Fitting an antibody to a helical face of a plasmid stabilization system protein

A surface that mixes oily side chains with charges of both signs is an awkward thing to bind. A partner has to cover the greasy parts while replacing the water it strips from the charged ones. That is the problem posed by a mostly helical site on this plasmid stabilization system protein from Planctomycetota.

The target sequence is MLQPIFTGPARRDLGAIWKHIAADSAEAADRFVDEVDRRIHLLCAQPTQGERDHRVGGCRRVLIGRYLLFYEQAGRELRILRLYHSARRIEKMRLRPDDSP

The starting binder is an antibody Fv: VH: QVQLVQSGAEVVKPGASVKVSCKASGYTSYNAYMHWVRQAPGQGLEWIGSISPGNGNTNYAQKFQGRATLTVDTSISTAYMELSRLRSDDTAVYYCTRSRNIEPYGLYVWGKGTTVTVSS VL: DIVMTQTPLSLSVTPGQPASISCKSSQSLLSIFGFDALSWYLQKPGQSPQSLIYKGAYRRSGVPDRFSGSGSGTDFTLKISRVEAEDVGVYYCGQILQGRTTFGSGTKVEIK

Modelled complex:
Amino acid sequence: MLQPIFTGPARRDLGAIWKHIAADSAEAADRFVDEVDRRIHLLCAQPTQGERDHRVGGCRRVLIGRYLLFYEQAGRELRILRLYHSARRIEKMRLRPDDSP
Amino acid sequence: QVQLVQSGAEVVKPGASVKVSCKASGYTSYNAYMHWVRQAPGQGLEWIGSISPGNGNTNYAQKFQGRATLTVDTSISTAYMELSRLRSDDTAVYYCTRSRNIEPYGLYVWGKGTTVTVSS
Amino acid sequence: DIVMTQTPLSLSVTPGQPASISCKSSQSLLSIFGFDALSWYLQKPGQSPQSLIYKGAYRRSGVPDRFSGSGSGTDFTLKISRVEAEDVGVYYCGQILQGRTTFGSGTKVEIK
Repeated sequence: MLQPIFTGPARRDLGAIWKHIAADSAEAADRFVDEVDRRIHLLCAQPTQGERDHRVGGCRRVLIGRYLLFYEQAGRELRILRLYHSARRIEKMRLRPDDSP
Repeated sequence: QVQLVQSGAEVVKPGASVKVSCKASGYTSYNAYMHWVRQAPGQGLEWIGSISPGNGNTNYAQKFQGRATLTVDTSISTAYMELSRLRSDDTAVYYCTRSRNIEPYGLYVWGKGTTVTVSS
Repeated sequence: DIVMTQTPLSLSVTPGQPASISCKSSQSLLSIFGFDALSWYLQKPGQSPQSLIYKGAYRRSGVPDRFSGSGSGTDFTLKISRVEAEDVGVYYCGQILQGRTTFGSGTKVEIK
């Protein structure tokens, strides 16, 4: 069972997503975070479940609601890299911790 | 809909131990911290500690380090708080309460409390 | 641990008038998620505490809009725009960072 680790950018992404959903409903925002937590637990058991992202070797993605969660396995860690709205253009993304859109 | 159901009132003697239970409906061990908070008669809220059921990590307030033990039995969705070497000033209502695992801000569900009376 | 200083210790309020409670932390409560890890709780007489406000300013579902939270960093305020009889009880601020929490000493709110 891998240990989940959020990168700094992924934590900020999650906070921004929460605020966006909470503009309509704080309850819906809280449910989304709970679903993210549940899906990460499943990924820690089966890390190859997500689709490969061809830009970064070992990087994978899963859809959670309207958002893509990007992750990689690094040894015994499951590293959560970014969360982006699924409609965003992927070539404008930065997946590394020092990336800023 | 999460509810927390606590065990019944206890009357114990000084020097003994007490173990309070808290059963969560809909609880999964990896989705929430379980916290324990007490309140002596006429007093404010005092945090005892927390446990993460997912990895079993515990945190204790310094005052309770070495006296309080927090455990979880995930097979029955039940958390436990054991307090040893009881004194009369441990007389209080003991609450279990829950925060989220990855965003643990706010104690959003509270049990109804378990009254523990330490009496000689 | 982070010390939470809450003022005043008690309030006696005429029904329909506003009330304001201050909470100050010994350290910044701003988390890496971009929220202040500050919550407000109400304990009505004979009841367990209930959550009112979380992440500094967000009302829990079912909490009337006369309750509002504000502030950031180390200084926080809970306001009740028009106090009603059902608002009587003890209000606590509290923080949770990294699985640890501390509470303010409480503010007892009474109706005149």

Every structure and binding effect here is a computed prediction and may be mistaken. H: and L: mark the antibody's heavy and light chains, numbered sequentially rather than by an antibody scheme, and residues without a prefix belong to the target. Each variant is built on and compared with the best design so far, called the template.

Proline in place of L:Gly34, in CDR-L1, likely disfavors complex formation by a wide margin. The glycine's backbone hydrogen bonds to Lys19, whereas the variant has no reliable pose. Proline's ring restricts the backbone and may force the loop into an unsuitable shape. The starting design remains the template.

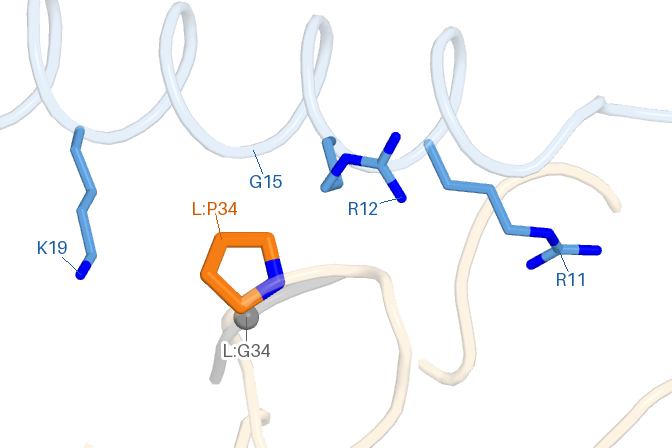
Proline in place of L:Gly34 near Arg11, Gly15 and Lys19, with the old side chain gray, the new one orange and target residues blue. Throughout, dashed lines are the polar contacts of just the one model drawn; only those that persist from model to model count as bonds in the text.

Histidine in place of H:Tyr30, serine in place of H:Arg100 and phenylalanine in place of L:Tyr58 are predicted to make the antibody bind much worse. In the template, H:Tyr30 of CDR-H1 rests on Arg38 and His41, H:Arg100 of CDR-H3 forms a salt bridge with Asp34, and L:Tyr58 of CDR-L2 lies against Trp18. The variant finds no clear pose, so the blame cannot be divided.

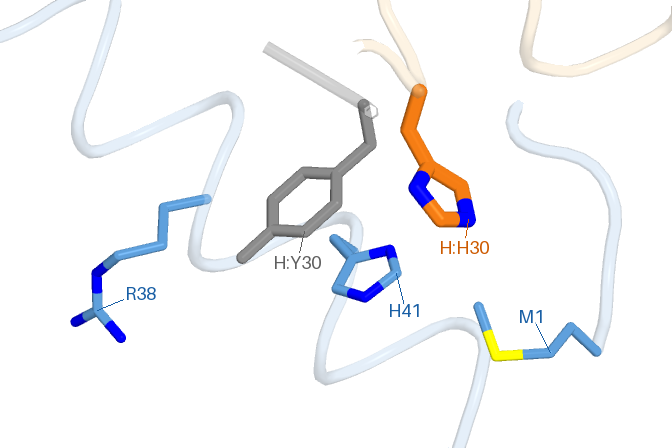
Histidine in place of H:Tyr30, with Arg38 and His41.

With glutamine in place of L:Tyr58, binding is likely to be far poorer. Glutamine still touches Trp18, but the pose shifts, and in the heavy chain H:Ile102 loses Asp37 and H:Glu103 loses Val33. A broad aromatic ring against the tryptophan may help seat the whole antibody in a way that a flexible amide cannot.

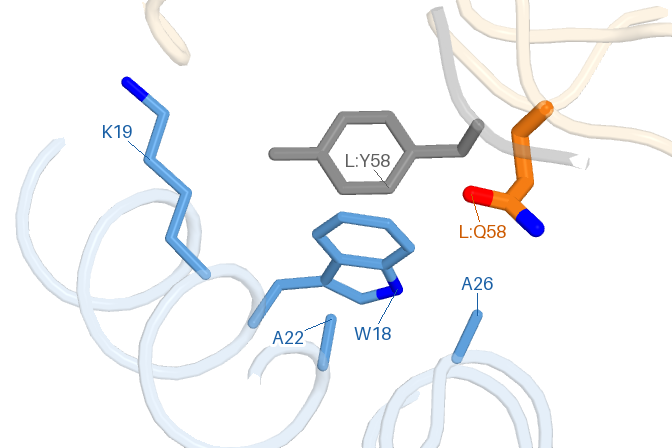
Glutamine in place of L:Tyr58, with Trp18, Lys19, Ala22 and Ala26.

The variant with valine in place of L:Gly34 is expected to perform on a par with the template. The backbone hydrogen bond to Lys19 survives. The position evidently has room for a side chain, which suggests that proline's trouble is its ring. With nothing gained, glycine stays.

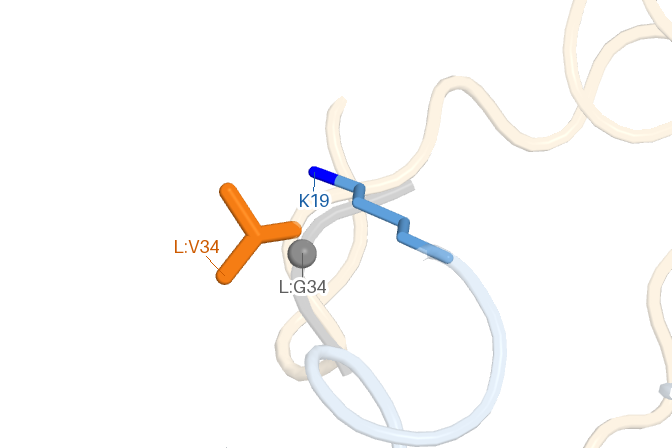
Valine in place of L:Gly34, beside Lys19.

Threonine in place of both H:Tyr30 and L:Phe35, serine in place of L:Lys55 and tyrosine in place of L:Ser61 likely disfavor complex formation strongly. In the template, L:Phe35 covers Gly15, Trp18 and Lys19, L:Lys55 leans on Trp18, and L:Ser61 hydrogen bonds to Glu27. No dependable pose emerges. Shrinking side chains around Trp18 is a plausible cost, although the other edits may matter too.

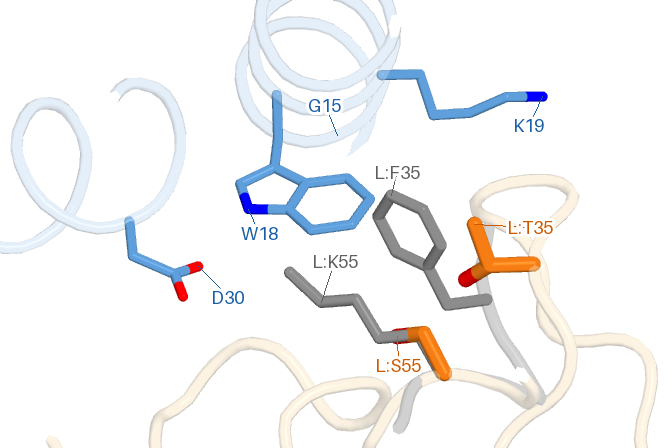
Threonine in place of L:Phe35 and serine in place of L:Lys55, with Gly15, Trp18, Lys19 and Asp30.

Arginine in place of H:Asn31, histidine in place of H:Arg100, lysine in place of L:Phe35 and valine in place of L:Lys55 make the modelled binding much worse. H:Asn31 only grazes Asp37, but the other edits replace the partner of Asp34 and side chains that flank Trp18. The variant's placement is too uncertain to show which change hurts.

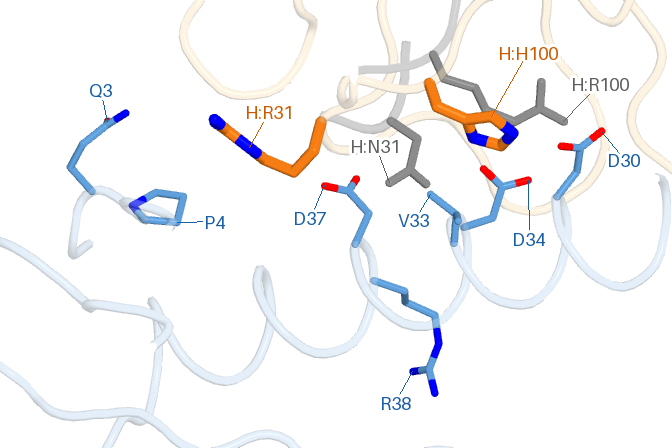
Histidine in place of H:Arg100 and arginine in place of H:Asn31, near Asp30, Asp34, Asp37 and Arg38.

If tyrosine goes in place of H:Arg100, binding is likely to be far poorer. This edit alone leaves the complex without a trustworthy pose. Arginine lies against Asp30 and pairs with Asp34, so its positive charge probably suits this acidic stretch much better than a bulky, neutral ring does.

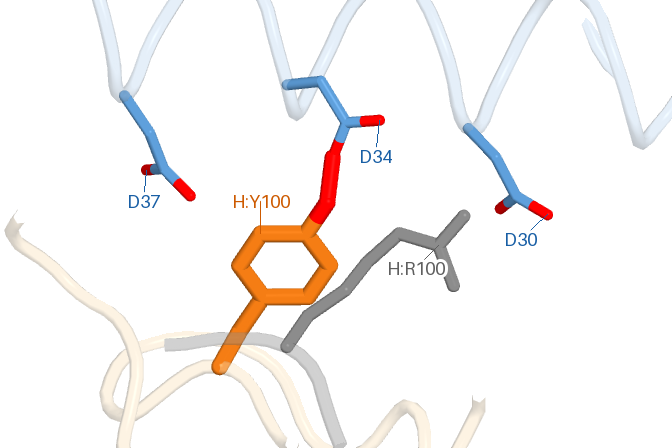
Tyrosine in place of H:Arg100, with Asp30, Asp34 and Asp37.

With threonine in place of L:Ser61, in CDR-L2, the antibody is predicted to perform about as well as the template. Both residues carry a hydroxyl and both hydrogen bond to Glu27. The extra methyl group brings no evident benefit, and serine stays.

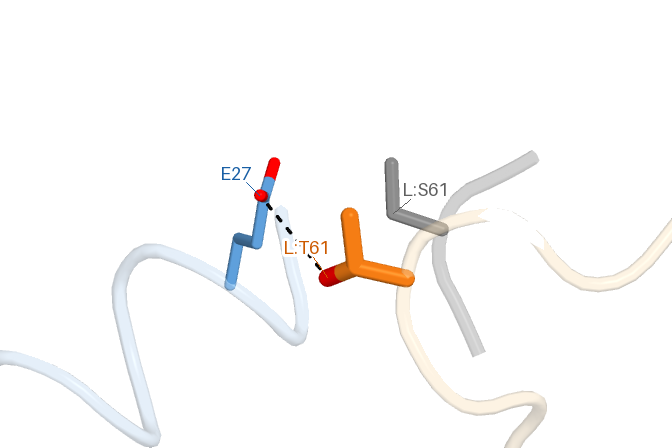
Threonine in place of L:Ser61, beside Glu27.

Histidine in place of H:Asn31, leucine in place of H:Ile102, asparagine in place of L:Tyr54 and arginine in place of L:Tyr58 likely disfavor complex formation heavily. In the template, H:Ile102 nestles among Phe6, Leu14, Val33 and Asp37, while the framework residue L:Tyr54 touches Trp18 and hydrogen bonds to Asp30. The variant has no settled pose. Losing both tyrosines beside Trp18 could account for that, but no edit is tested separately here.

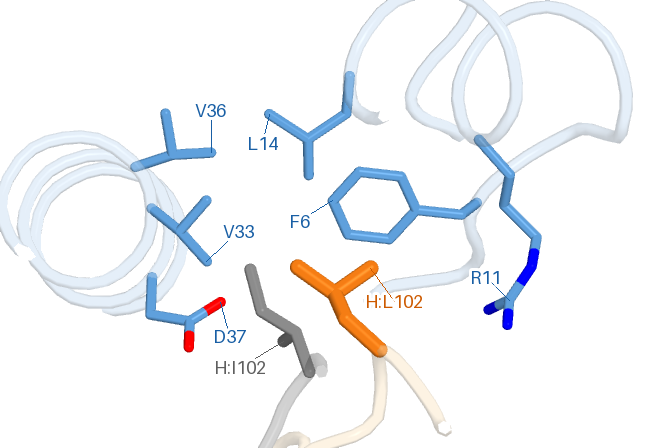
Leucine in place of H:Ile102, among Phe6, Leu14, Val33 and Asp37.

Asparagine in place of both H:Arg100 and L:Tyr54, with aspartate in place of L:Gly34, is expected to make the antibody bind worse. H:Asn100 offers Asp34 a neutral hydrogen bond instead of a salt bridge, and L:Asn54 makes no lasting contact. L:Asp34 keeps the backbone bond to Lys19. New contacts from H:Asn101 to Asp37 and L:Arg60 to Glu27 apparently fail to cover the losses.

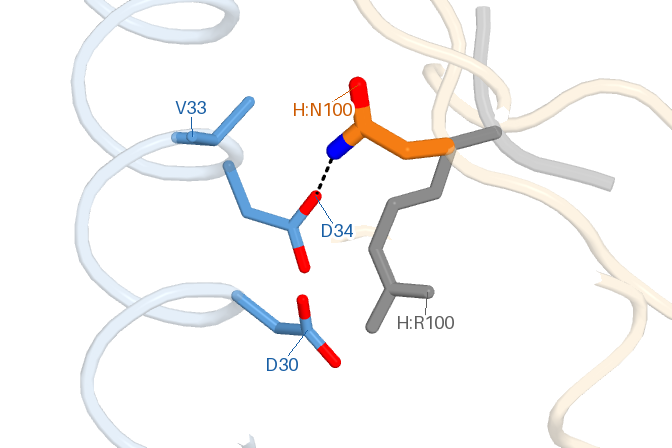
Asparagine in place of H:Arg100, with Asp30, Val33 and Asp34.

With asparagine in place of H:Arg100, tyrosine in place of L:Phe33, tryptophan in place of L:Phe35 and threonine in place of L:Tyr58, binding is likely to be far poorer. The template's L:Phe33 rests on Arg11 and Leu14, and the variant gives no firm pose to compare. It alters two positions already shown to be sensitive, H:100 and L:58, so it says little about the CDR-L1 edits. The starting design is still the template.

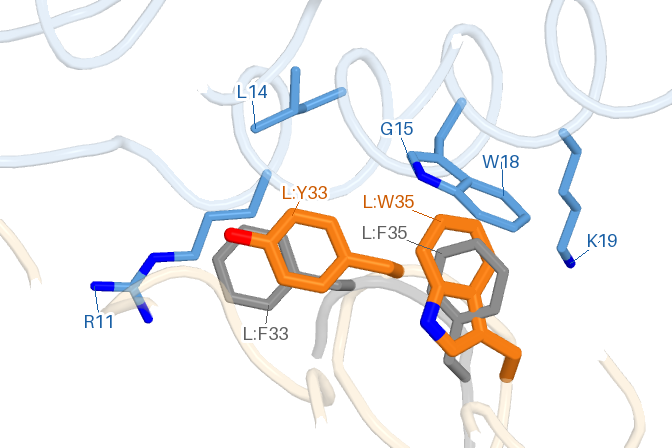
Tyrosine in place of L:Phe33 and tryptophan in place of L:Phe35, laid onto the template's pose near Arg11, Leu14, Trp18 and Lys19.

Tyrosine in place of L:Phe33, on its own, is predicted to perform better than the template. The ring stays on Arg11 but leaves Leu14. Farther away, H:Ser29 and H:Asn31 gain hydrogen bonds to Asp37, and L:Ser61 lets go of Glu27. A ring with a polar tip may suit the neighboring arginine, though the local contacts do not clearly explain the gain. This variant becomes the template.

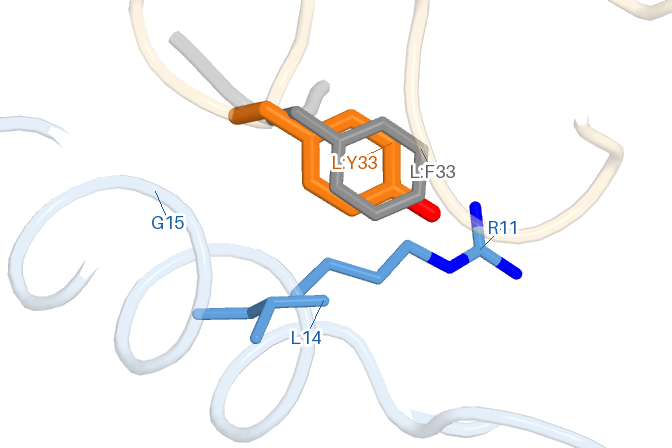
Tyrosine in place of L:Phe33, with Arg11, Leu14 and Gly15.

Threonine in place of H:Pro53, methionine in place of H:Glu103 and leucine in place of L:Phe35 likely favor complex formation. The glutamate only brushes Trp18 and Val33, whereas methionine settles against both and reaches Leu14. A flexible, nonpolar chain is a natural fit for that oily patch, although the credit cannot be assigned to it alone. L:Leu35 keeps Trp18 and Lys19, and position H:53 in CDR-H2 has no stable contact before or after. H:Asn101 takes over hydrogen bonding to Asp37 from H:Ser29 and H:Asn31, while H:Tyr105 loses a bond to Asp30. All three edits enter the template.

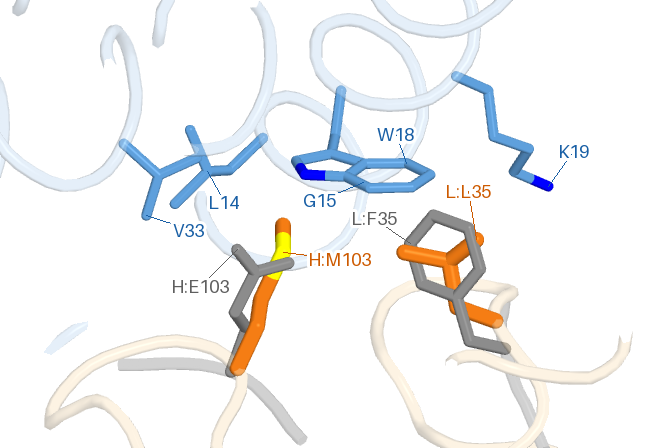
Methionine in place of H:Glu103 and leucine in place of L:Phe35, with Leu14, Trp18, Lys19 and Val33.

Glycine in place of both H:Ile102 and L:Ile32, glutamate in place of H:Met103 and phenylalanine in place of L:Leu35 make the computed binding worse. Neither H:Gly102 nor H:Glu103 holds on to the target, and L:Gly32 only skims Arg11, where isoleucine sits firmly. L:Phe35 regains Gly15, but the backbone bond from L:Gly34 to Lys19 disappears. Uncovering the hydrophobic patch under CDR-H3 is probably a major part of the cost.

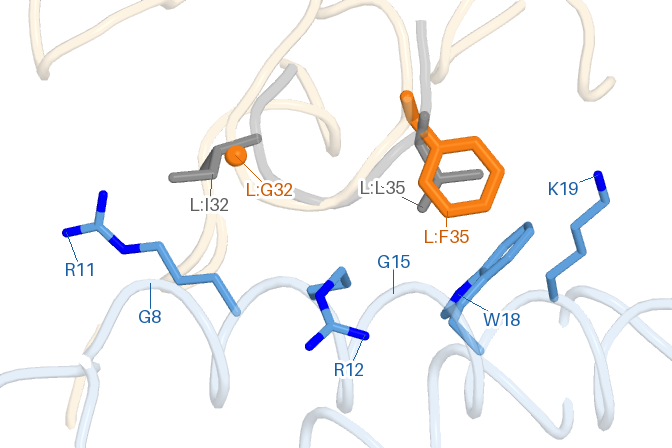
Phenylalanine in place of L:Leu35 and glycine in place of L:Ile32, with Gly8, Arg11, Trp18 and Lys19.

If tyrosine goes in place of H:Asn101, histidine in place of H:Ile102, isoleucine in place of L:Leu35 and valine in place of L:Tyr58, binding is likely to be poorer. H:His102 keeps the isoleucine's contacts and adds a hydrogen bond to Asp37, but H:Tyr101 gives one up. L:Ile35 touches the same residues as leucine. L:Val58 reaches Trp18 but not Ala22 or Ala26, which the tyrosine covers in this template, again hinting that a broad ring is useful there.

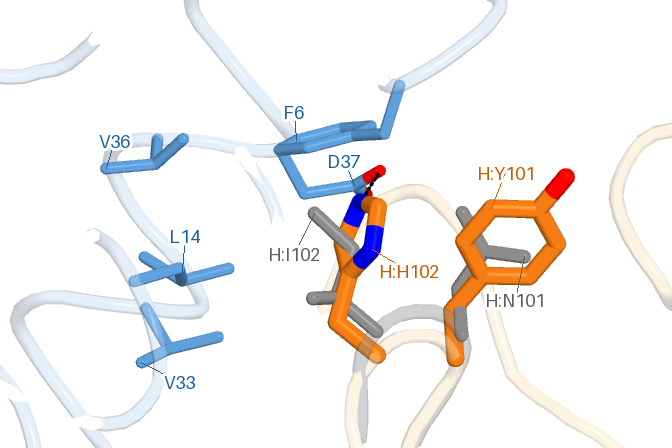
Histidine in place of H:Ile102 and tyrosine in place of H:Asn101, with Phe6, Val33 and Asp37.

The variant with glycine in place of H:Ser29, leucine in place of H:Tyr30, phenylalanine in place of L:Leu35 and arginine in place of L:Tyr58 is expected to perform far worse than the template. H:Leu30 slides from His41 toward Asp34 and Asp37, L:Phe35 finds no steady partner, and L:Arg58 retains only Trp18. H:Arg100 also loses a salt bridge that the template makes to Asp30. Since phenylalanine at L:35 sits well in other designs, the pattern suggests a poorly seated interface overall.

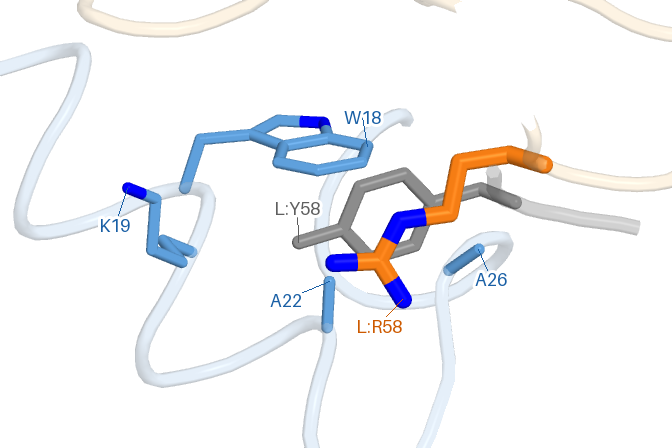
Arginine in place of L:Tyr58, with Trp18, Lys19, Ala22 and Ala26.

Tyrosine in place of L:Ile32, arginine in place of L:Tyr54 and methionine in place of L:Lys55 likely leave complex formation about the same. L:Arg54 gives up Trp18 but forms salt bridges with Glu27 and Asp30. L:Met55 stays on Trp18 while dropping the lysine's salt bridge to Asp30, and L:Tyr32 has only a loose touch on Arg11. In effect the positive charge moves over by one position, and gains and losses seem to cancel. The template is unchanged.

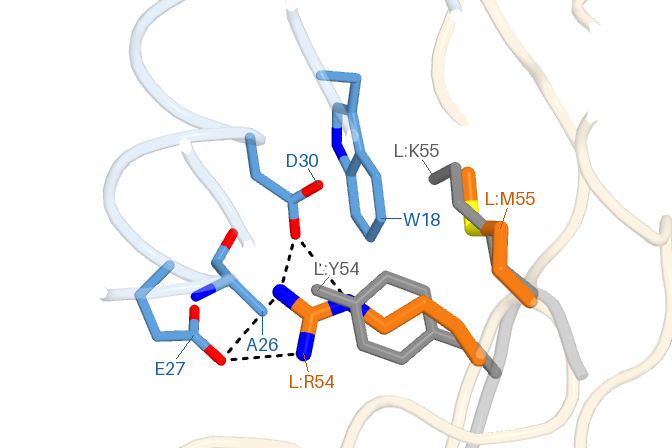
Arginine in place of L:Tyr54 and methionine in place of L:Lys55, with Trp18, Ala26, Glu27 and Asp30.

Asparagine in place of H:Ser29, serine in place of H:Gly54, glutamate in place of H:Asn101 and leucine in place of H:Ile102 are predicted to make the antibody bind better. H:Glu101 turns from Asp37 to form a salt bridge with Arg11, and H:Tyr30 and H:Asn31 pick up hydrogen bonds to Asp37. H:Asn29 bonds to Asp34, H:Leu102 trades Val33 for Leu14, and H:Ser54 makes no persistent contact. H:Arg100 loses Asp30 and L:Tyr54 leaves Trp18, but the new polar pairings appear to outweigh this. The four edits are kept together, with none singled out.

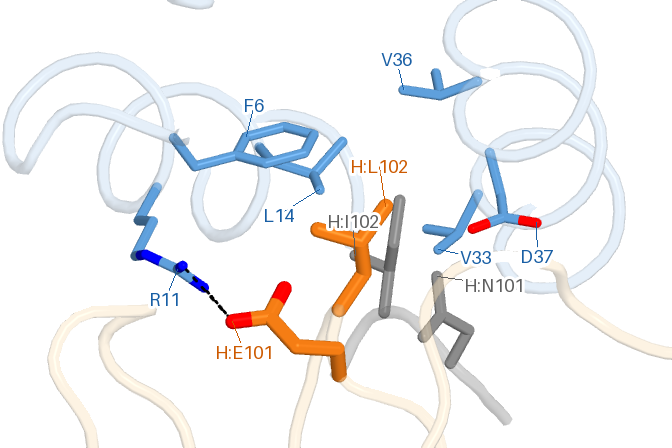
Leucine in place of H:Ile102 and glutamate in place of H:Asn101, with Phe6, Arg11, Leu14 and Asp37.

This design is the best overall, with a confidently modelled interface and far better predicted binding than the start: VH: QVQLVQSGAEVVKPGASVKVSCKASGYTNYNAYMHWVRQAPGQGLEWIGSISTSNGNTNYAQKFQGRATLTVDTSISTAYMELSRLRSDDTAVYYCTRSRELMPYGLYVWGKGTTVTVSS VL: DIVMTQTPLSLSVTPGQPASISCKSSQSLLSIYGLDALSWYLQKPGQSPQSLIYKGAYRRSGVPDRFSGSGSGTDFTLKISRVEAEDVGVYYCGQILQGRTTFGSGTKVEIK

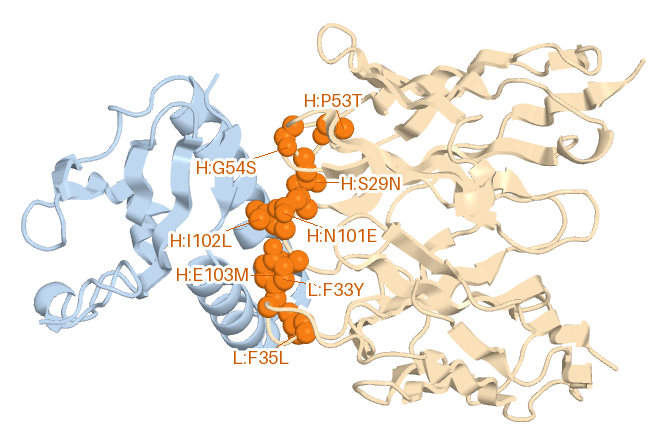
The final complex, with the target pale blue, the antibody pale orange and side chains that differ from the start as orange spheres.

The predictions favor a nonpolar center ringed by matched polar groups. Leucine at H:102 and methionine at H:103 cover Phe6, Leu14, Trp18 and Val33, with leucine at L:35 and tyrosine at L:58 also against Trp18. The acidic side wants arginine at H:100 for Asp34, and hydrogen bond donors at H:29, H:31, H:105 and L:54 for Asp34, Asp37 and Asp30. Tyrosine at H:30 covers Arg38 and His41, while Arg11 takes tyrosine at L:33 and glutamate at H:101. Support is most direct for H:Arg100, L:Tyr33 and L:Tyr58, each tested by a single edit.

The predictions argue against proline at L:34, whose backbone meets Lys19, against giving up the charge at H:100 or the ring at L:58, and against leaving the hydrophobic center uncovered. Valine at L:34 and threonine at L:61 look tolerable, but offer no expected gain.